Scientist: The target is a type II toxin-antitoxin system RelE/ParE family toxin from Acidobacteriota, possibly just one domain of it, and the binder is an antibody Fv.

Target: MAYRVKISARAERDLMEIYEHIRAEESERAKNWYFGLGETILSLHNMPGRCPTAPENRKLRQLLYGNKPNVYRLIFRITRKSSHVDVLHIRHGARSQFRISDIK

Starting design: VH: EVQLVQSGAEVKKPGESLKISCKGSGYNSTYHWIGWVRQMPGKGLEWMGVINFYNSDTRYSPSFQGQVTISADKSISTAYLQWSSLKASDTAMYYCARSFYFLFLPFGPMNLDVWGKGTTVTVSS VL: QSVLTQPPSASGTPGQRVTISCSGSSSNIEGTPFYWYQQLPGTAPKLFIYRNNKRRSGVPDRFSGSKSGTSASLAISGLRSEDEADYYCAASDKSTRTGVFGTGTKVTVL

In silico complex, binder last:
């Protein structure tokens, strides 16, 4: 069964922040990485229930994208009755204090 | 390096058909959009439309809807602009430009970061 | 369809500040970012300012952009002869999800 993927206003801001942070306009590698994030979000069209529940709230699910130390968590909710997924947050790793300088 | 290579200049007569091309290289074209921009002699820039190679989503300016066809061949990273019957008023420079525009970004198609050199189209009797 | 109106021309002497306005005709442009393009004679346009006020790599810092509502402004401080070109603002129409170029401004260095 295919689900419609919806992006919340908060998740849109998170996507904008990531786009700016990686300086995507200035790096083909960053653009390709960002497209990979988009592909990962779209994968929730299929079998979103495959993803584990979020530790913070068992009614939500999470999907990871990237490699340490640059891993992002897609936090989303499945509504089976209307066959849609709401992407609510896209957060850097499990630690909100994780700094770019701690990478590499 | 990232490039958009456009097909050569065209001299045509009214009523003839035409298809011009824009080939991308040096990047993954699947995840980018190609926009077409008209500039009539001595005039400003006019946004004609845009196409996404990923899913072939195509959008036209209302002024150009039904007047031209924008298409793509993903296998060779090439976008096309075509007319079924040219008019003298189609005489212009036509640019293609690449946009980093993804469905989840609220920016629209105007972040045109790489441009072709243009194709001159002259339509005269 | 949204329209972005610019003055047809602007001029200054070397060293002066020149400002180019870009006025949107519709609230459908509000909330979308503005872009600025420079077009030297006989060449393709180049992206100079993206997302309202950010300079593209290689663009001199004497170029700056700003936005207020449906309007935008490009300022060129310390005008140089090499800045003589046509300048276009650009934005998106949220309603149609299409792009719009401004009417263009020819900058002349006296």

How does it sit?

Colleague: Every structure and outcome here is predicted by computer, with nothing measured in the lab. Numbering is sequential along each chain, and residues without a chain label are the target's.

The Fv lies against target helices. In CDR-H3, heavy-chain F100, F102, F104, P106 and F107 cover a largely hydrophobic surface of L15, M16, Y19, Y34, F35 and G38. Around it, heavy-chain R98 forms a salt bridge with E28, heavy-chain D113 with K31, and light-chain R51 with E20 and E25.

Scientist: What does light-chain K54R do? That CDR-L2 lysine only grazes E20.

Colleague: Predicted affinity is about the same, so the baseline stays. The arginine forms a salt bridge with E20, but light-chain R51 loses contact with Y19, and the two may cancel.

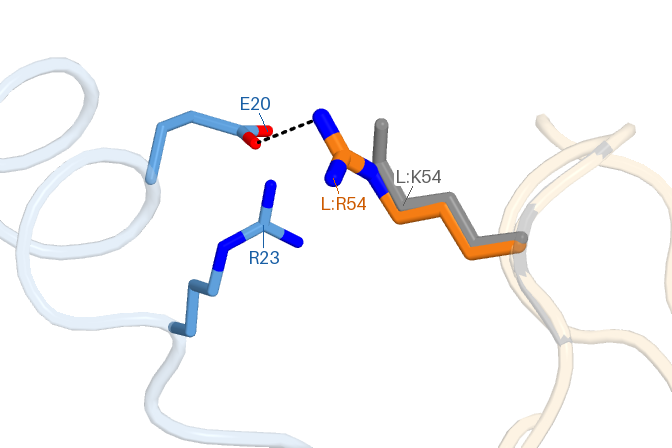
Light-chain K54R near target E20 and R23, with the old binder laid onto the new pose; close-ups show old side chains gray, new ones orange and target residues blue. The close-ups each come from a single predicted structure, whose polar contacts are dashed; the text counts only contacts that most of the models share.

Scientist: And heavy-chain F102N, where the phenylalanine lies against F35 and G38?

Colleague: It comes out ahead in the prediction and becomes the baseline. The asparagine only brushes Y19 and Y34, while heavy-chain Y54 and Y101 gain contact with F35. Removing the ring probably lets its neighbours settle onto the helix.

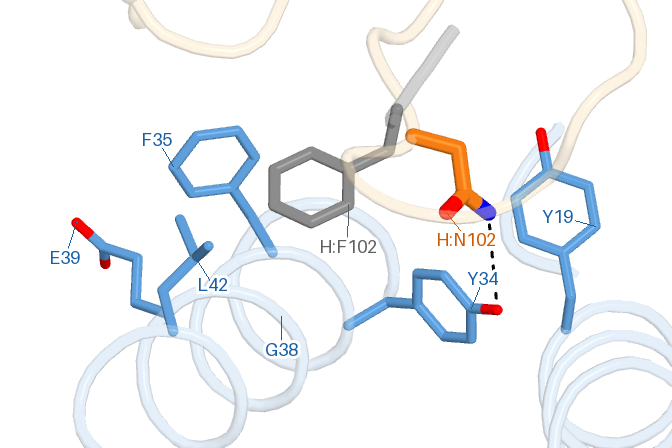
Heavy-chain F102N, with target Y19, Y34, F35 and G38.

Scientist: Take heavy-chain Y31E with light-chain R51D. The CDR-H1 tyrosine touches N32 and F35; the arginine touches M16 and Y19 and pairs with E20 and E25.

Colleague: That scores below the baseline, and the model cannot place it reliably. An aspartate facing two glutamates would be repelled, though the lost aromatic ring could matter too.

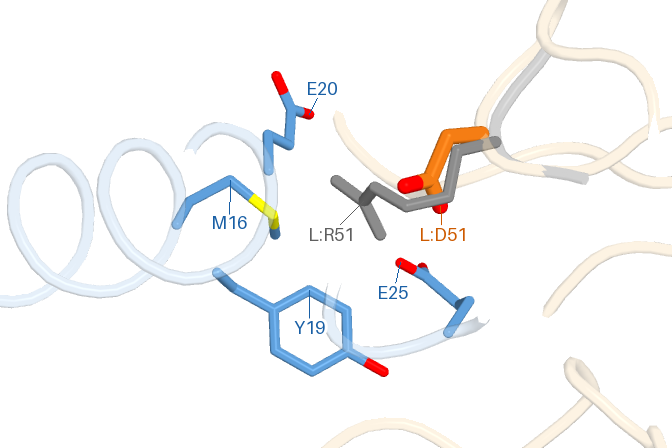
Light-chain R51D laid onto the earlier pose, with target M16, Y19, E20 and E25.

Scientist: What about heavy-chain S99A and L105F in CDR-H3? The serine has no lasting contact, and the leucine meets E12, L15 and M16.

Colleague: The prediction is essentially level, and neither edit is kept. The alanine stays off the target and the phenylalanine meets the same residues as the leucine, so the extra bulk seems to add little.

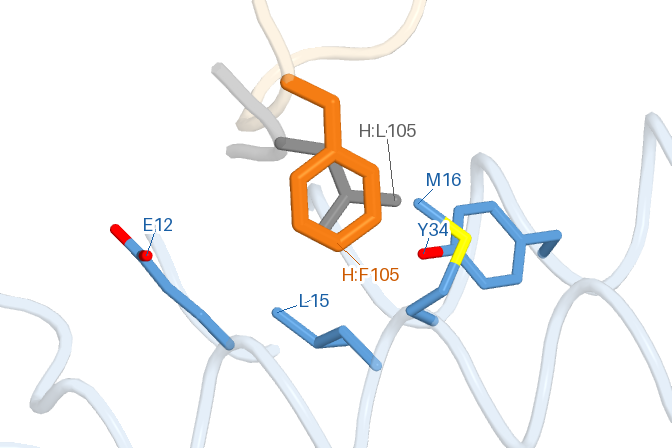
Heavy-chain L105F, with target E12, L15, M16 and Y34.

Scientist: Suppose we combine heavy-chain F104N and F107L. The first ring sits among I7, G38, I41 and L42, the second against M16.

Colleague: Predicted affinity is lower, with no dependable pose. Asparagine is a poor chemical match for that greasy patch, which makes it the likelier cause, but the edits aren't separated.

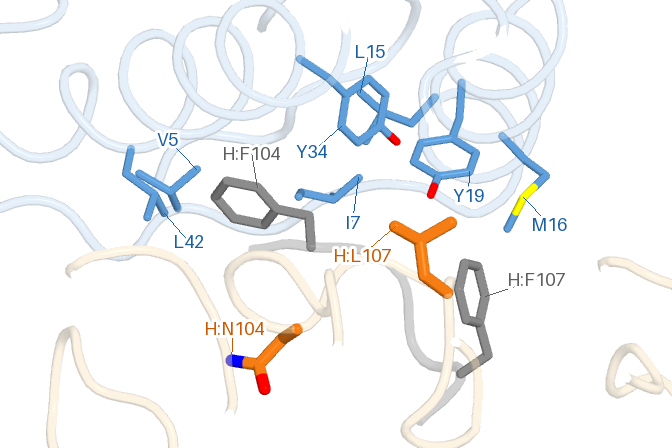
Heavy-chain F104N and F107L, with target I7, L15, M16, Y19 and L42.

Scientist: How does heavy-chain R98Y fare with light-chain Y50N? The arginine pairs with E28, close to the like charge of K31. The framework tyrosine touches E25 and hydrogen-bonds to E26.

Colleague: The variant comes out far behind in the prediction, and its placement is uncertain. Giving up a salt bridge and a tyrosine's contacts together may loosen the hold on this acidic stretch.

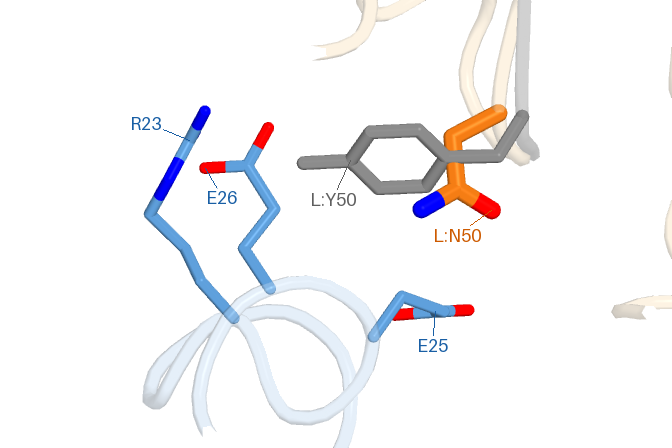
Light-chain Y50N laid onto the earlier pose, with target R23, E25 and E26.

Scientist: And light-chain Y50K, at that same tyrosine, with heavy-chain Y101N, whose ring rests on F35?

Colleague: Predicted affinity is higher, and both edits join the baseline. The lysine forms a salt bridge with E25, and the asparagine just skims F35. Heavy-chain Y54 gains a hydrogen bond to E39, though heavy-chain R98 loses its bridge to E28. A positive charge plausibly suits the glutamates, but the credit belongs to the pair.

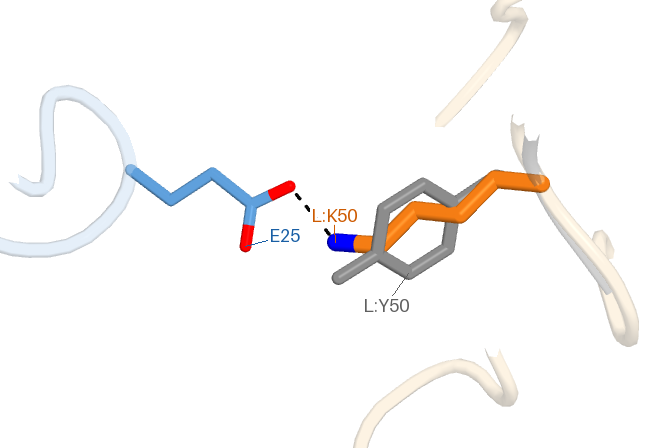
Light-chain Y50K beside target E25, with the old binder laid onto the new pose.

Scientist: What of heavy-chain L105F alone? In this baseline the leucine has no consistent contact.

Colleague: It scores below the baseline. The phenylalanine finds no steady partner either, and contacts shuffle around F35, G38 and K31 without clearly explaining the drop.

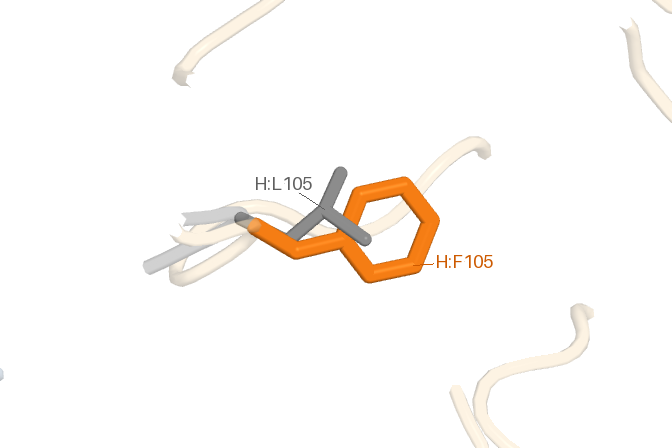
Heavy-chain L105F, with no target residue close enough to draw.

Scientist: Consider heavy-chain G108Y. That CDR-H3 glycine also stays clear of the target.

Colleague: Predicted affinity is far lower. The tyrosine reaches M16, but the pose shifts and the hydrogen bond from heavy-chain Y54 to E39 disappears. Glycine may allow a backbone shape, or leave room, that the loop needs.

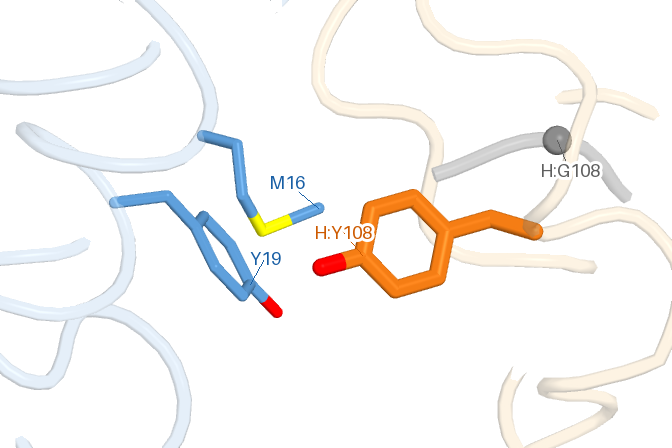
Heavy-chain G108Y, with target M16 and Y19.

Scientist: What if heavy-chain L105F comes with heavy-chain F107D? The leucine is off the target, while the phenylalanine lies against M16 and Y19.

Colleague: The pair comes out behind in the prediction. The new ring reaches L15 and M16, but the aspartate hardly meets M16. A charge probably suits that surface poorly, although heavy-chain L105F already scores below this baseline by itself.

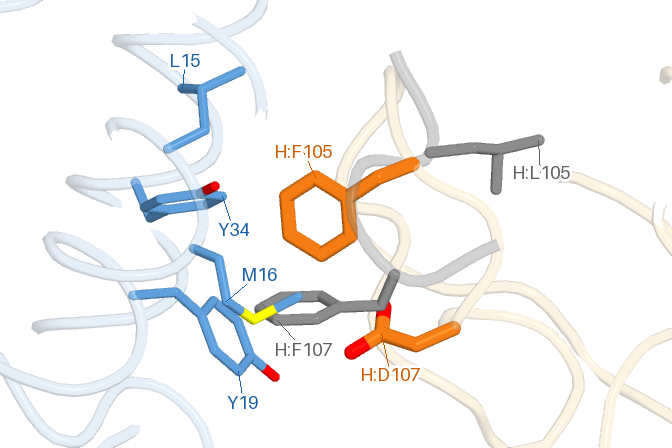
Heavy-chain F107D and L105F, with target L15, M16, Y19 and Y34.

Scientist: How about heavy-chain Y31R? The tyrosine now touches K31, N32 and F35, with a hydrogen bond to N32.

Colleague: Its predicted affinity is lower. Arginine keeps the hydrogen bond and the F35 contact but no longer touches K31. A neutral ring may fit between a target lysine and phenylalanine better than a charged side chain does.

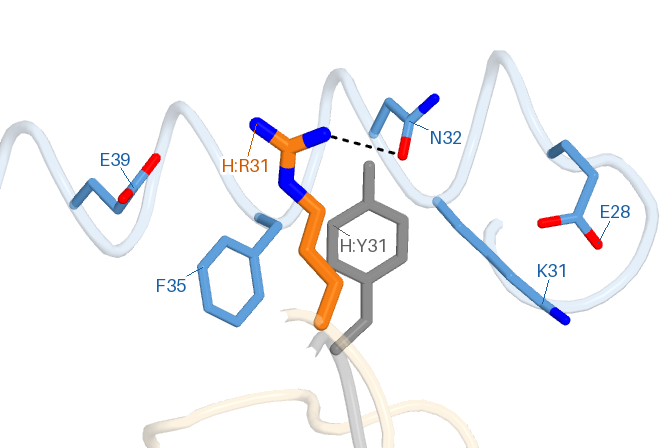
Heavy-chain Y31R, with target K31, N32 and F35.

Scientist: And heavy-chain G108Y with light-chain K50Y? The glycine has no contact, and the lysine pairs with E25.

Colleague: That scores below the baseline. The pose moves, heavy-chain Y108 merely grazes M16, and light-chain Y50 regains its contacts with E25 and E26. The glycine edit alone does more predicted damage, so this is no evidence that the lysine beats the tyrosine.

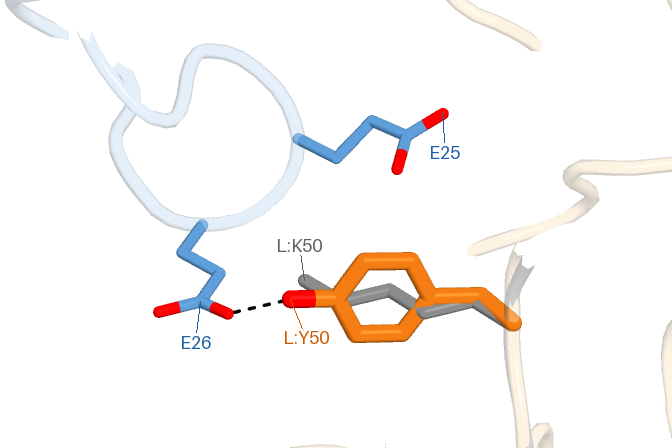
Light-chain K50Y by target E25 and E26, with the old binder laid onto the new pose.

Scientist: What happens with heavy-chain H32F in CDR-H1 and light-chain S92T in CDR-L3? Neither old residue holds a steady contact in this baseline.

Colleague: The variant comes out ahead in the prediction, and both edits are carried forward. The phenylalanine lies against K31, presumably along its hydrocarbon stem, while the threonine stays off the target. Heavy-chain R98 recovers its bridge to E28 and heavy-chain F100 gains F35, though some other contacts go. The ring is the more obvious explanation, but it is never tried alone.

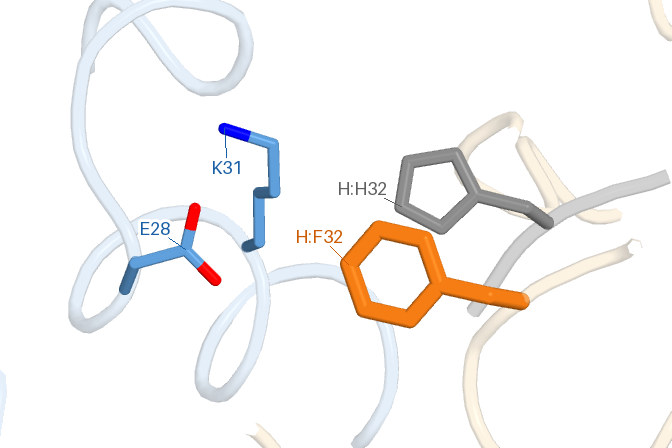
Heavy-chain H32F, with target E28 and K31.

Scientist: From there, take heavy-chain L105F with G108Y. The leucine now nestles among L15, M16, Y19 and Y34; the glycine still has no contact.

Colleague: It falls far behind in the prediction. The phenylalanine meets E12, L15 and M16, missing both target tyrosines, and heavy-chain Y108 finds no partner. Heavy-chain F100 also loses F35, suggesting that the added bulk disturbs the loop.

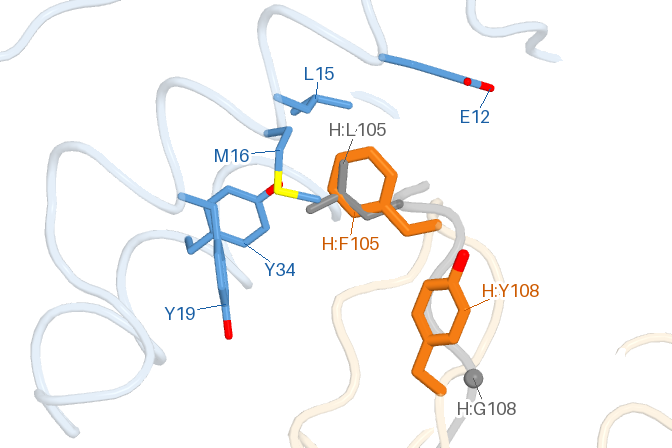
Heavy-chain L105F and G108Y, with target E12, L15, M16, Y19 and Y34.

Scientist: And heavy-chain G108Y by itself, replacing that free glycine on this baseline?

Colleague: Predicted affinity is again much lower. The tyrosine makes no lasting contact, while heavy-chain N102 and L105 lose Y19 and heavy-chain F107 loses M16. The glycine seems to matter by letting its neighbours reach the target.

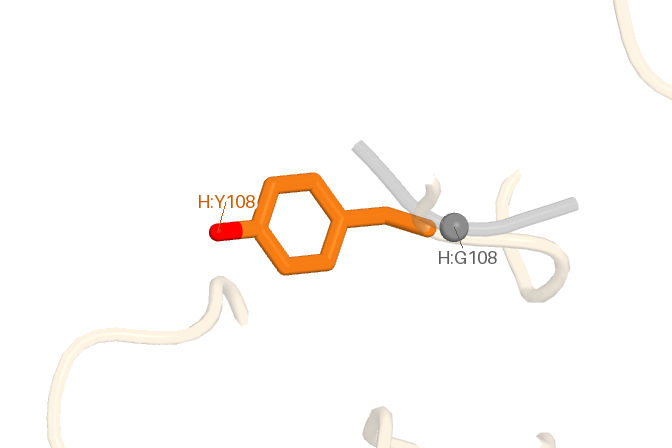
Heavy-chain G108Y, with no target residue near enough to draw.

Scientist: What about heavy-chain F32I and N102I? The phenylalanine touches K31, and the asparagine now hydrogen-bonds to Y19.

Colleague: They score far below the baseline, with no trustworthy pose. Isoleucine offers neither a flat ring nor a side-chain hydrogen bond, so either loss could be responsible.

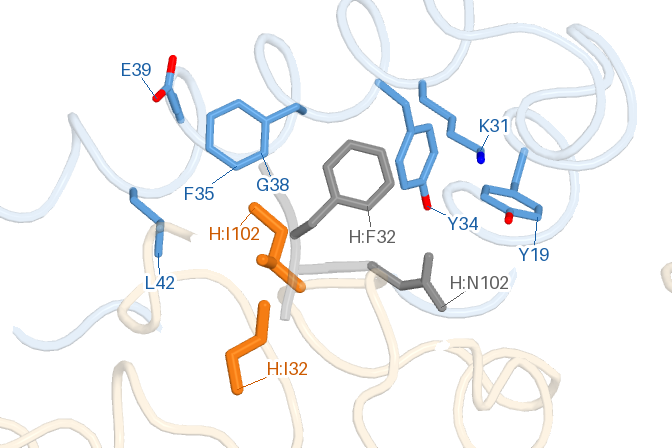
Heavy-chain N102I and F32I, with target Y19, K31, Y34 and F35.

Scientist: And heavy-chain N101V with L103T? Both old residues touch F35, and the leucine also covers G38.

Colleague: Predicted affinity drops a long way. Valine keeps the F35 contact, but threonine loses hold of the target, and heavy-chain N102 loses contact with Y19. Threonine may be too short and polar here, or two beta-branched residues may strain the loop.

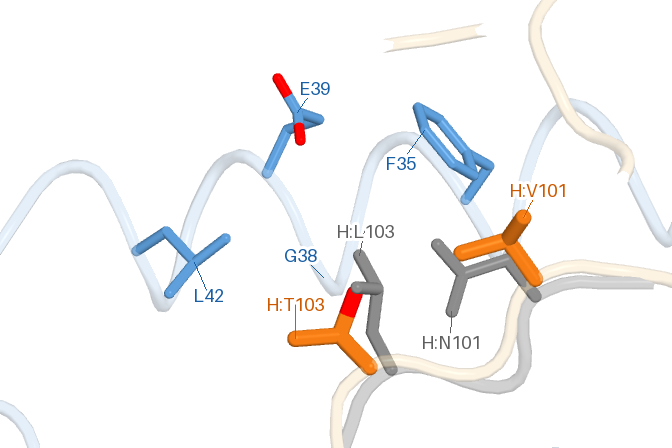
Heavy-chain L103T and N101V, with target F35, G38, E39 and L42.

Scientist: How do heavy-chain N102R and L103V fare? They replace the asparagine bonded to Y19 and the leucine over F35 and G38.

Colleague: They come out far behind in the prediction, and the pose is unresolved. Arginine may be too large for the position and valine too short, but their effects can't be told apart.

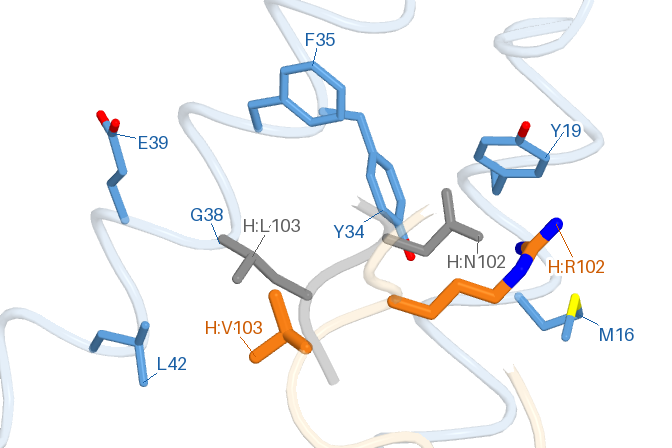
Heavy-chain L103V and N102R, with target Y19, Y34, F35 and G38.

Scientist: Which design is best overall?

Colleague: The baseline carrying heavy-chain H32F, Y101N and F102N with light-chain Y50K and S92T. Its predicted affinity is far higher than the starting design's, and its interface is modelled with confidence.

Final design: VH: EVQLVQSGAEVKKPGESLKISCKGSGYNSTYFWIGWVRQMPGKGLEWMGVINFYNSDTRYSPSFQGQVTISADKSISTAYLQWSSLKASDTAMYYCARSFNNLFLPFGPMNLDVWGKGTTVTVSS VL: QSVLTQPPSASGTPGQRVTISCSGSSSNIEGTPFYWYQQLPGTAPKLFIKRNNKRRSGVPDRFSGSKSGTSASLAISGLRSEDEADYYCAATDKSTRTGVFGTGTKVTVL

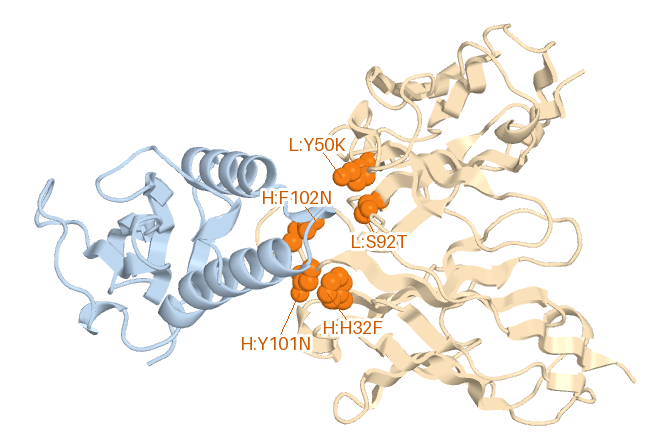
The final complex, with the target pale blue, the binder pale orange and side chains that differ from the start as orange spheres.

Scientist: So what does this target want from a binder?

Colleague: The predictions favor a hydrophobic CDR-H3 spread over the helices: heavy-chain F100 against Y19, K31, Y34 and F35, heavy-chain L103 over F35 and G38, heavy-chain F104 by I7, L15, I41 and L42, and heavy-chain L105 and F107 on M16 and Y19. Within that loop they favor a small polar residue at heavy-chain 102 and glycine at heavy-chain 108.

At the rim, the favored design has aromatic rings at heavy-chain 31, 32 and 54, along the helix running through K31, N32, F35 and E39. Its charges complement the target's: light-chain K50 and R51 face E20, E25 and E26, heavy-chain R98 faces E28, and heavy-chain D113 faces K31.

The predictions argue most clearly against tyrosine at heavy-chain 108, and also against phenylalanine at heavy-chain 105 and arginine at heavy-chain 31. From paired edits, and so less certainly, they discourage acidic residues facing the glutamates and shorter or polar replacements at heavy-chain 103, 104 and 107.